# Reshaping a minibinder against a cyanobacterial thioredoxin

The target was thioredoxin from Cyanophyceae: MMLSVNNHNFSHVVLESPNPVLVNFWAPWCGLCLLINPFLHKIQNEWDGPLEVVSINADQNFQLANTYRLKNLPTLILFNEGKIIHRIEEIKGRDELIQQLHCVKVNSLPKSA

The starting binder had 75 residues: DPNPTRSVVMRYRGHTLRATIAADGVQKMVAQRDGGRARILRIPRITTNDDDAIRRRAIDVLREVDPELADRFAQ

A model of the two together, with the target as the first chain:
Amino acid sequence: MMLSVNNHNFSHVVLESPNPVLVNFWAPWCGLCLLINPFLHKIQNEWDGPLEVVSINADQNFQLANTYRLKNLPTLILFNEGKIIHRIEEIKGRDELIQQLHCVKVNSLPKSA
Amino acid sequence: DPNPTRSVVMRYRGHTLRATIAADGVQKMVAQRDGGRARILRIPRITTNDDDAIRRRAIDVLREVDPELADRFAQ
């Protein structure tokens, strides 16, 4: 079950998280958003290491959508240690999304083990 | 007292143009194709509650990025 985030808990849940957080900006009227939302649980399960996946209804949280200057939906933003690591915009489908997240995982997080 | 959040919605052949006016003064417009992505465009500040004026403004904003689609909504 994916946690719903809003203007009031964003800082605590996302920015102050000890784990990387994949933030899914969506809206109920966005068809592709609805198509990919169930797939995000699969990504979380397949991630090598801890990953929090949360959702933000951009239609109800305009302040956050404006702060992060969203240009389209769906938009995914990966945060780590309170910083944006990667933005995935202009998502065309599930296969492209998987490929982009794989590249981000390989290149963005330090490996010390 | 104005409605803090409302939408003016236009549809044309599986495209939806939605102009949302939020209580925090941030206004959004999106063009959406069936099953596709939603594009978020910013509408300049609107000082009217007239739905037709809002529709015209939304079409004008759309025209800057997709003039063919905007012309279809303007019919």
């Amino acid at each position: 079950m994916m946690l719903s985030v809003n203007n009031h808990n964003f800082s605590h849940v996302v920015l102050e998280s000890p784990n990387p957080v994949l933030v899914n900006f969506w809206a109920p009227w966005c068809g592709l958003c609805l198509l990919i939302n169930p797939f995000l649980h699969k990504i979380q399960n397949e991630w090598d290491g801890p990953l929090e996946v949360v959702s933000i209804n951009a239609d109800q949280n305009f302040q956050l959508a404006n702060t992060y200057r969203l240009k389209n939906l769906p938009t995914l933003i990966l945060f780590n240690e309170g910083k944006i690591i990667h933005r995935i915009e202009e998502i065309k489908g599930r296969d492209e999304l998987i490929q982009q997240l794989h590249c981000v995982k390989v290149n963005s997080l330090p490996k010390s083990a | 007292d104005p409605n803090p959040t409302r939408s003016v919605v236009m549809r044309y052949r599986g495209h939806t143009l939605r102009a949302t006016i939020a209580a925090d003064g941030v206004q959004k417009m999106v063009a959406q194709r069936d099953g596709g992505r939603a594009r978020i465009l910013r509408i300049p500040r609107i000082t009217t509650n007239d739905d037709d004026a809002i529709r015209r403004r939304a079409i004008d904003v759309l025209r800057e990025v997709d003039p063919e689609l905007a012309d279809r909504f303007a019919q």

The site spanned the target's W29 and C30, a helix carrying F62, and a loop from L70 to L73. Binder residues R18, V30, Q32 and A38 gathered around target W29, while the binder's T20, A22, V26 and K28 met target F62. The binder's fourth strand formed backbone hydrogen bonds with target K71 and L73.

None of these binders was made or tested, so all structures and binding effects are predictions. Each candidate was built on, and compared with, the best design so far, called the incumbent.

1. The swaps Q32->M and A38->F brought a decline in predicted affinity. On the binder's third strand, Q32 had hydrogen-bonded to the backbone of target W29, while A38, on the fourth, nestled against target W29 and C30. No reliable binding arrangement emerged. Either the loss of the polar amide or crowding by the new ring could have been responsible.

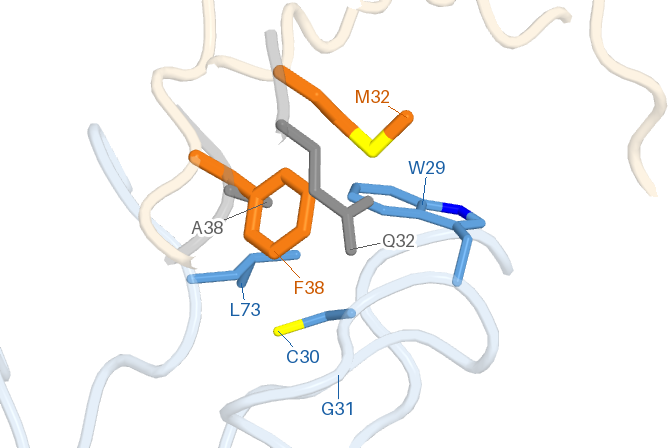
Q32->M and A38->F are shown with old side chains in gray, new ones in orange, and target W29, C30, G31 and L73 in blue. In every panel, a dashed line is a polar contact in that particular model; the text counts only contacts that most of the models share.

2. In the candidate carrying T20->L and G36->V, predicted binding was greatly diminished. Binder T20, on the second strand, had rested on target F62, and the loop residue G36 had shared a backbone hydrogen bond with target L32. The complex became uncertain. Leucine may have been too large, or valine too restrictive for the loop.

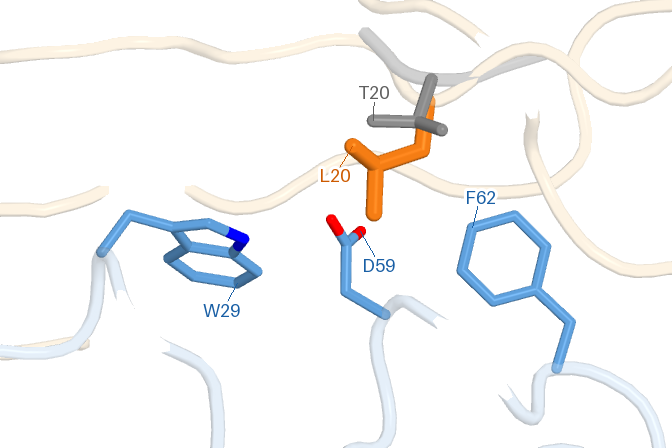
T20->L is overlaid on the earlier pose beside target W29, D59 and F62.

3. G14->R seemed unfavorable to modelled binding. This binder loop position had made no lasting contact with the target, yet the candidate could not be placed reliably. The contacts offered no explanation, though the turn may have needed glycine's flexibility.

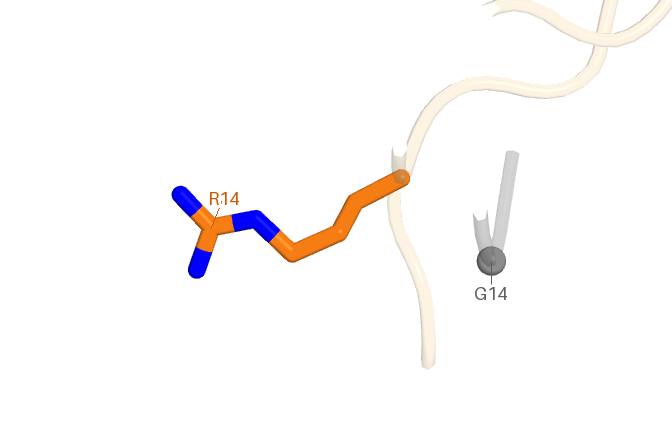
G14->R is shown with no target residue near enough to draw.

4. After A31->S, the interface was predicted to be far less stable. Binder A31, on the third strand, had no consistent target partner, so the contacts did not explain why one added hydroxyl left the binding arrangement in doubt.

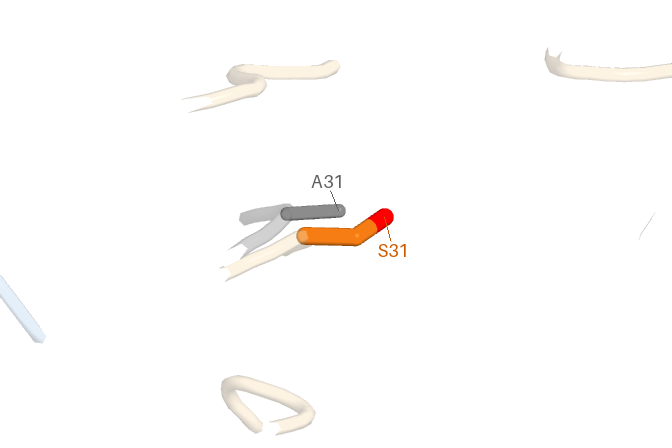
A31->S appears with no target residue within drawing range.

5. In the models, K28->M appeared to boost binding, and this candidate became the incumbent. The third-strand lysine had leaned on target F62, whereas methionine reached both F62 and A58. A flexible, uncharged side chain probably suited this nonpolar patch better than one ending in a charge.

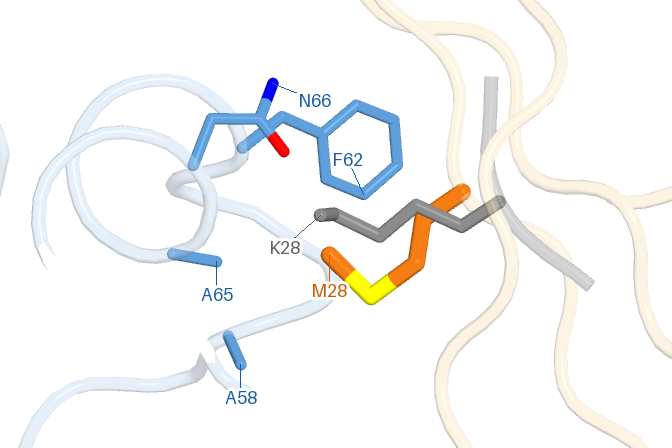
K28->M is shown with target A58, F62, A65 and N66.

6. With G36->L in place, the target was predicted to be engaged less well. The binder loop kept its backbone bond to target L32, the leucine touched target G31, and binder R42 gained contact with target R69. However, binder T20 and M28 lost target D59 and A58, respectively, and those losses may have outweighed the gains.

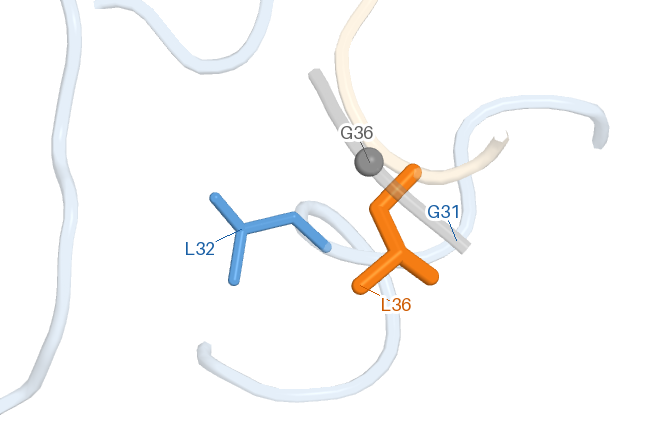
G36->L is shown beside target G31 and L32.

7. For R42->T, predicted affinity fell below the incumbent's. From the binder's fourth strand, arginine had hydrogen-bonded to target N66 and to the backbone of A65 and L70. Threonine only grazed N66, presumably being too short to maintain that network.

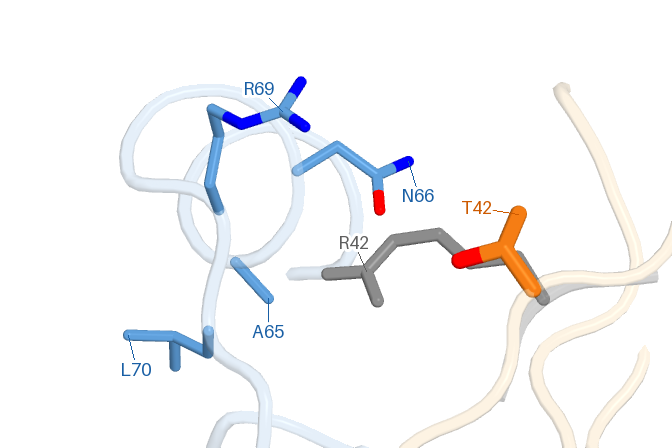
R42->T appears with target A65, N66, R69 and L70.

8. The A38->G candidate showed diminished computed binding. The backbone bond to target L73 survived, but packing against target W29 and C30 disappeared. Binder T20, M28 and I40 also lost touch with target D59, A58 and N72, respectively. Alanine's lone methyl group seemed to help seat the wider interface.

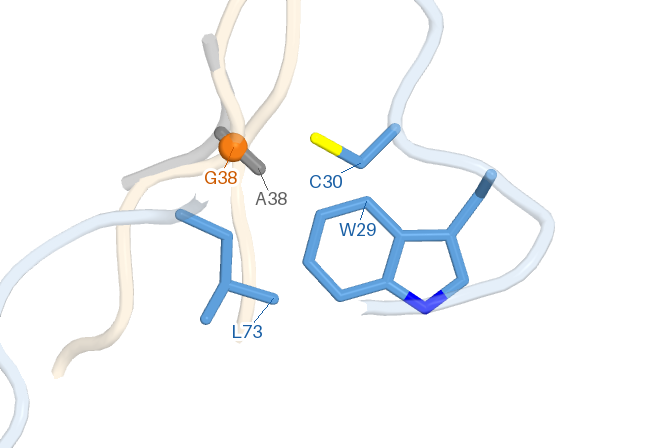
A38->G is shown with target W29, C30 and L73.

9. Placed in the incumbent, Q27->N and G36->L seemed unfavorable to predicted binding. Shortening the third-strand glutamine removed a faint contact with target F62. Binder L36 kept the backbone bond to target L32, and its neighbor G35 added one to target G31. Meanwhile, binder T20, V26 and M28 parted from target D59, F62 and A58, respectively. As with G36->L alone, a gain at the loop apparently came at a cost elsewhere.

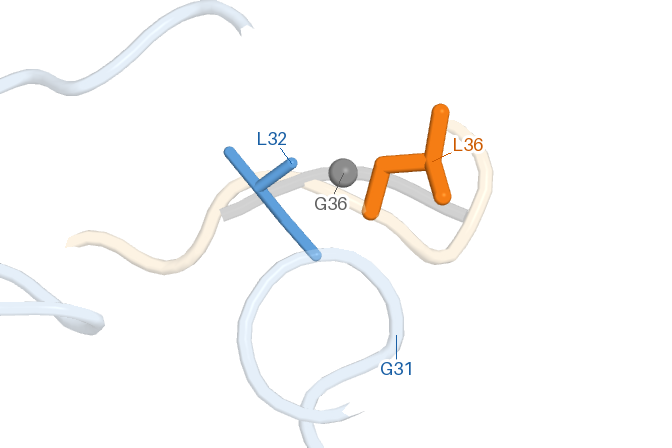
G36->L appears next to target G31 and L32.

10. After Q27->N and R33->Y, the modelled interface was much less stable, with no dependable arrangement of the two proteins. Both swaps lay on the binder's third strand, where Q27 had only brushed target F62 and R33 had no regular partner. Such sparse contacts did not account for the drop.

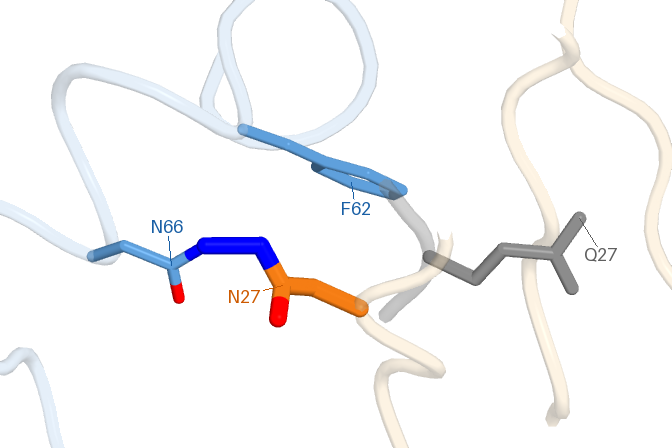
Q27->N is shown with target F62 and N66.

11. A38->S and I40->L appeared to compromise predicted binding. These fourth-strand positions had supplied backbone bonds to target L73 and K71, with the isoleucine lying along target L70 to L73. The candidate had no convincing placement. Added polarity at one position or altered branching at the other may have disturbed the strand's fit.

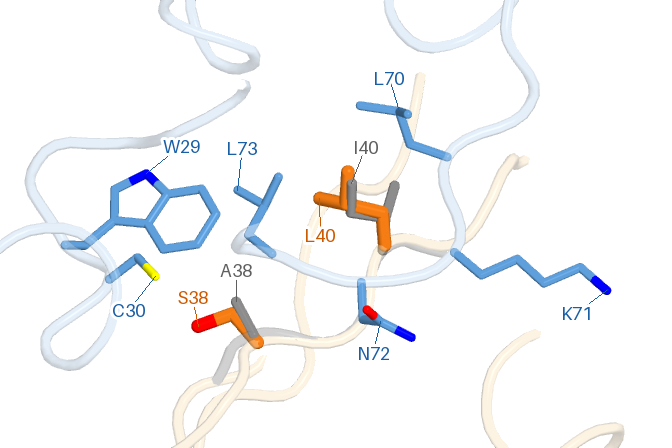
A38->S and I40->L appear with target W29, C30 and L70 to L73.

12. With R18->H and Q32->W in place, the binder was expected to engage the target less well than the incumbent did. Binder R18, on the second strand, had lain against target W29, and binder Q32 had bonded to that tryptophan's backbone. The new complex was poorly defined, perhaps because rigid rings could not stand in for these flexible side chains.

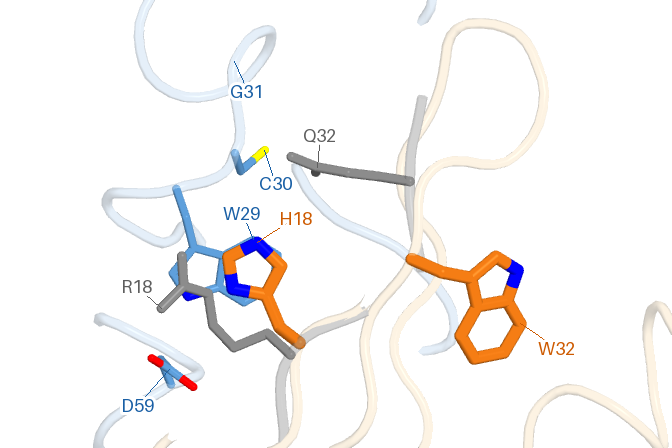
R18->H and Q32->W are overlaid on the earlier pose with target W29, C30, G31 and D59.

13. R18->W alone brought a steep decline in predicted affinity. Arginine's contact with target W29 gave way to a complex too uncertain to interpret. Arginine can lay its flat, charged tip against an aromatic ring, and neither replacement tried here may have reproduced that fit.

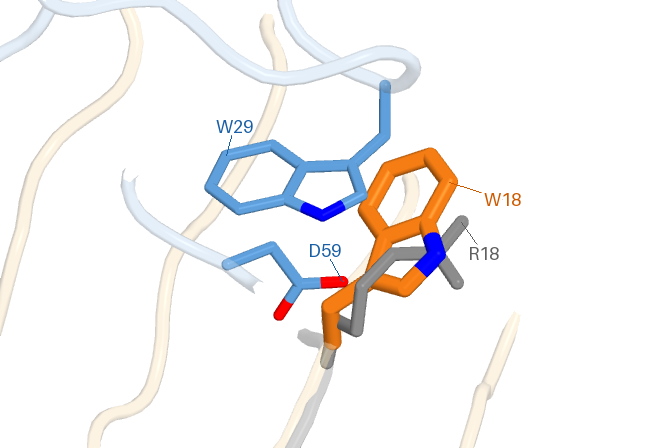
R18->W is shown beside target W29 and D59.

14. The M28->F candidate had diminished modelled binding. Methionine had touched target A58 and F62, but phenylalanine found no lasting partner, and binder T20 and V26 lost target D59 and F62. Being nonpolar was apparently not enough without a suitable shape.

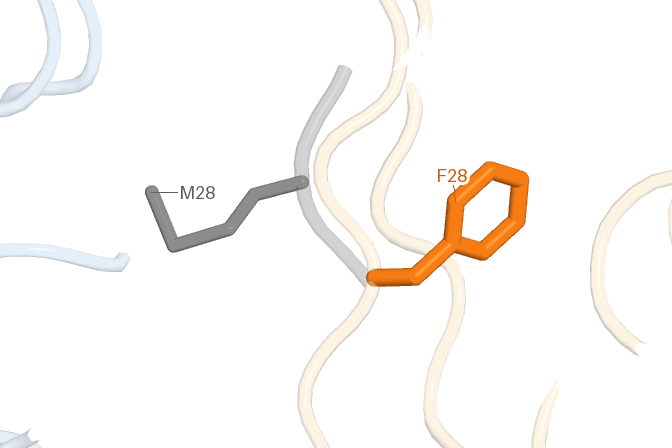
M28->F is shown with the old binder laid onto the new pose and no target residue close enough to draw.

15. M28->L and A38->L together seemed strongly unfavorable to predicted binding. The binder could no longer be placed with confidence. Branched leucine might have fitted poorly against target A58 and F62, or overfilled alanine's space beside target W29 and C30, but the two effects could not be separated.

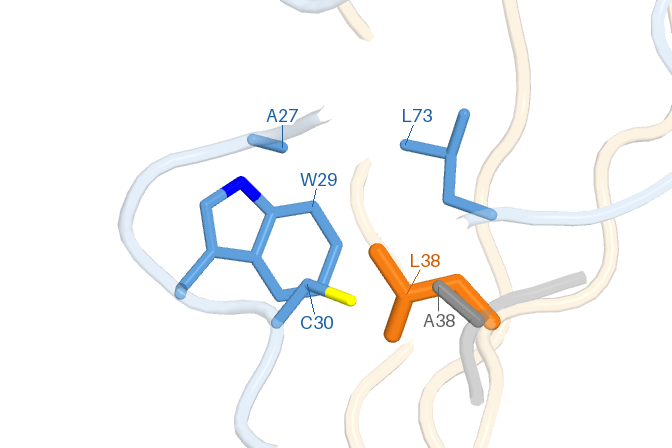
A38->L appears with target A27, W29, C30 and L73.

16. After M28->Q, the computed interface was far less stable, and no trustworthy complex emerged. Glutamine roughly matches methionine in length but ends in a polar amide, which probably suited target A58 and F62 poorly.

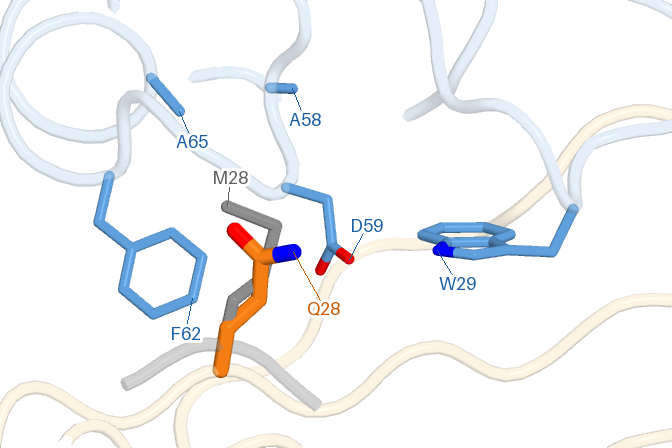
M28->Q is shown with target W29, A58, D59, F62 and A65.

17. In the models, A31->S and R33->Y appeared to boost binding greatly, and both joined K28->M in a new incumbent. Neither third-strand position had steadily touched the target before. Now binder S31 rested on target W29, and Y33 skimmed target W29 and G31. The binder also shifted: its M29 took over target A58 and F62 from M28, and its Q27 settled against F62 as V26 left. Both swaps had appeared in much poorer candidates, so the gain probably depended on their combination, perhaps with M28, favoring this new seating.

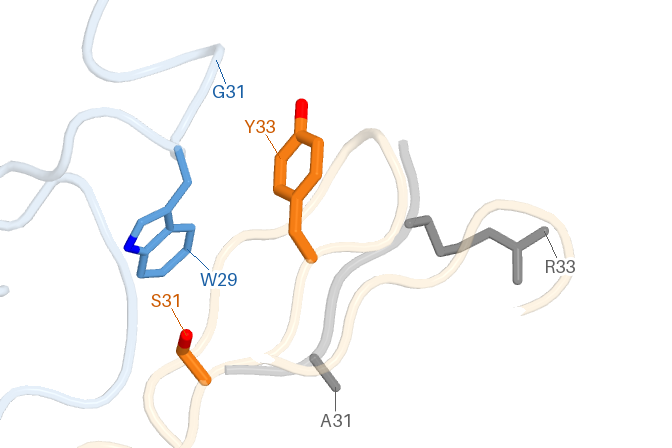
A31->S and R33->Y appear with target W29 and G31, with the old binder laid onto the new pose.

18. With Q32->M and I43->N in place, predicted engagement was far worse than the incumbent's. Binder position 32 lost its light touch on target W29. The binder's loop residue I43 had packed against target F62, A65 and N66, whereas asparagine offered only a hydrogen bond to N66. Lost nonpolar packing was a plausible cause, though neither swap was tried alone.

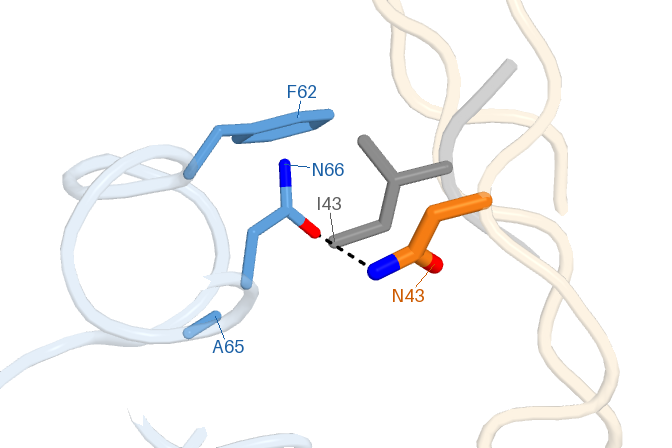
I43->N is shown with target F62, A65 and N66.

The best design overall was candidate 17, which carried K28->M, A31->S and R33->Y. Its interface was modelled with confidence, and it was predicted to bind far better than the starting binder.

Its sequence was: DPNPTRSVVMRYRGHTLRATIAADGVQMMVSQYDGGRARILRIPRITTNDDDAIRRRAIDVLREVDPELADRFAQ

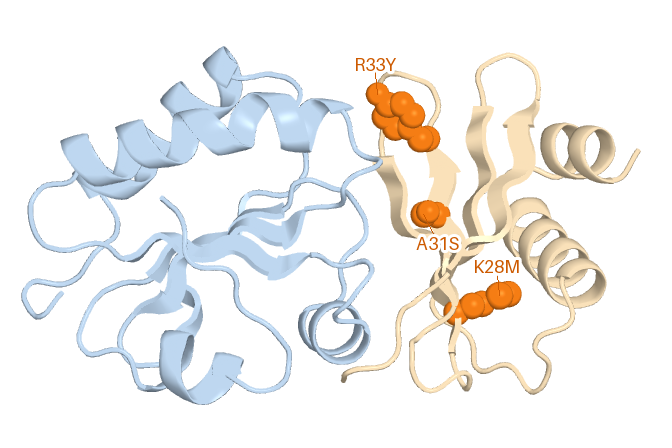
The final complex is shown with the target in pale blue, the binder in pale orange, and side chains changed from the start as orange spheres.

For this target, the predictions favored covering two aromatic residues while pairing a strand with the loop at K71 and L73. Target W29 was met by the binder's long, charged R18 and its small S31 and A38. Target F62 was surrounded by the binder's nonpolar A22, M29 and I43, along with T20 and Q27. Binder A38 and I40 supplied the backbone bonds, backed by nonpolar packing.

Methionine was the preferred residue among those tried at binder position 28, and arginine beat threonine at 42, though both findings came from the earlier seating. Binder S31 and Y33 were favored only as a pair. The predictions argued against tryptophan at binder position 18, phenylalanine or glutamine at 28, removing the methyl group at 38, and putting larger residues in place of the loop glycines at 14 and 36.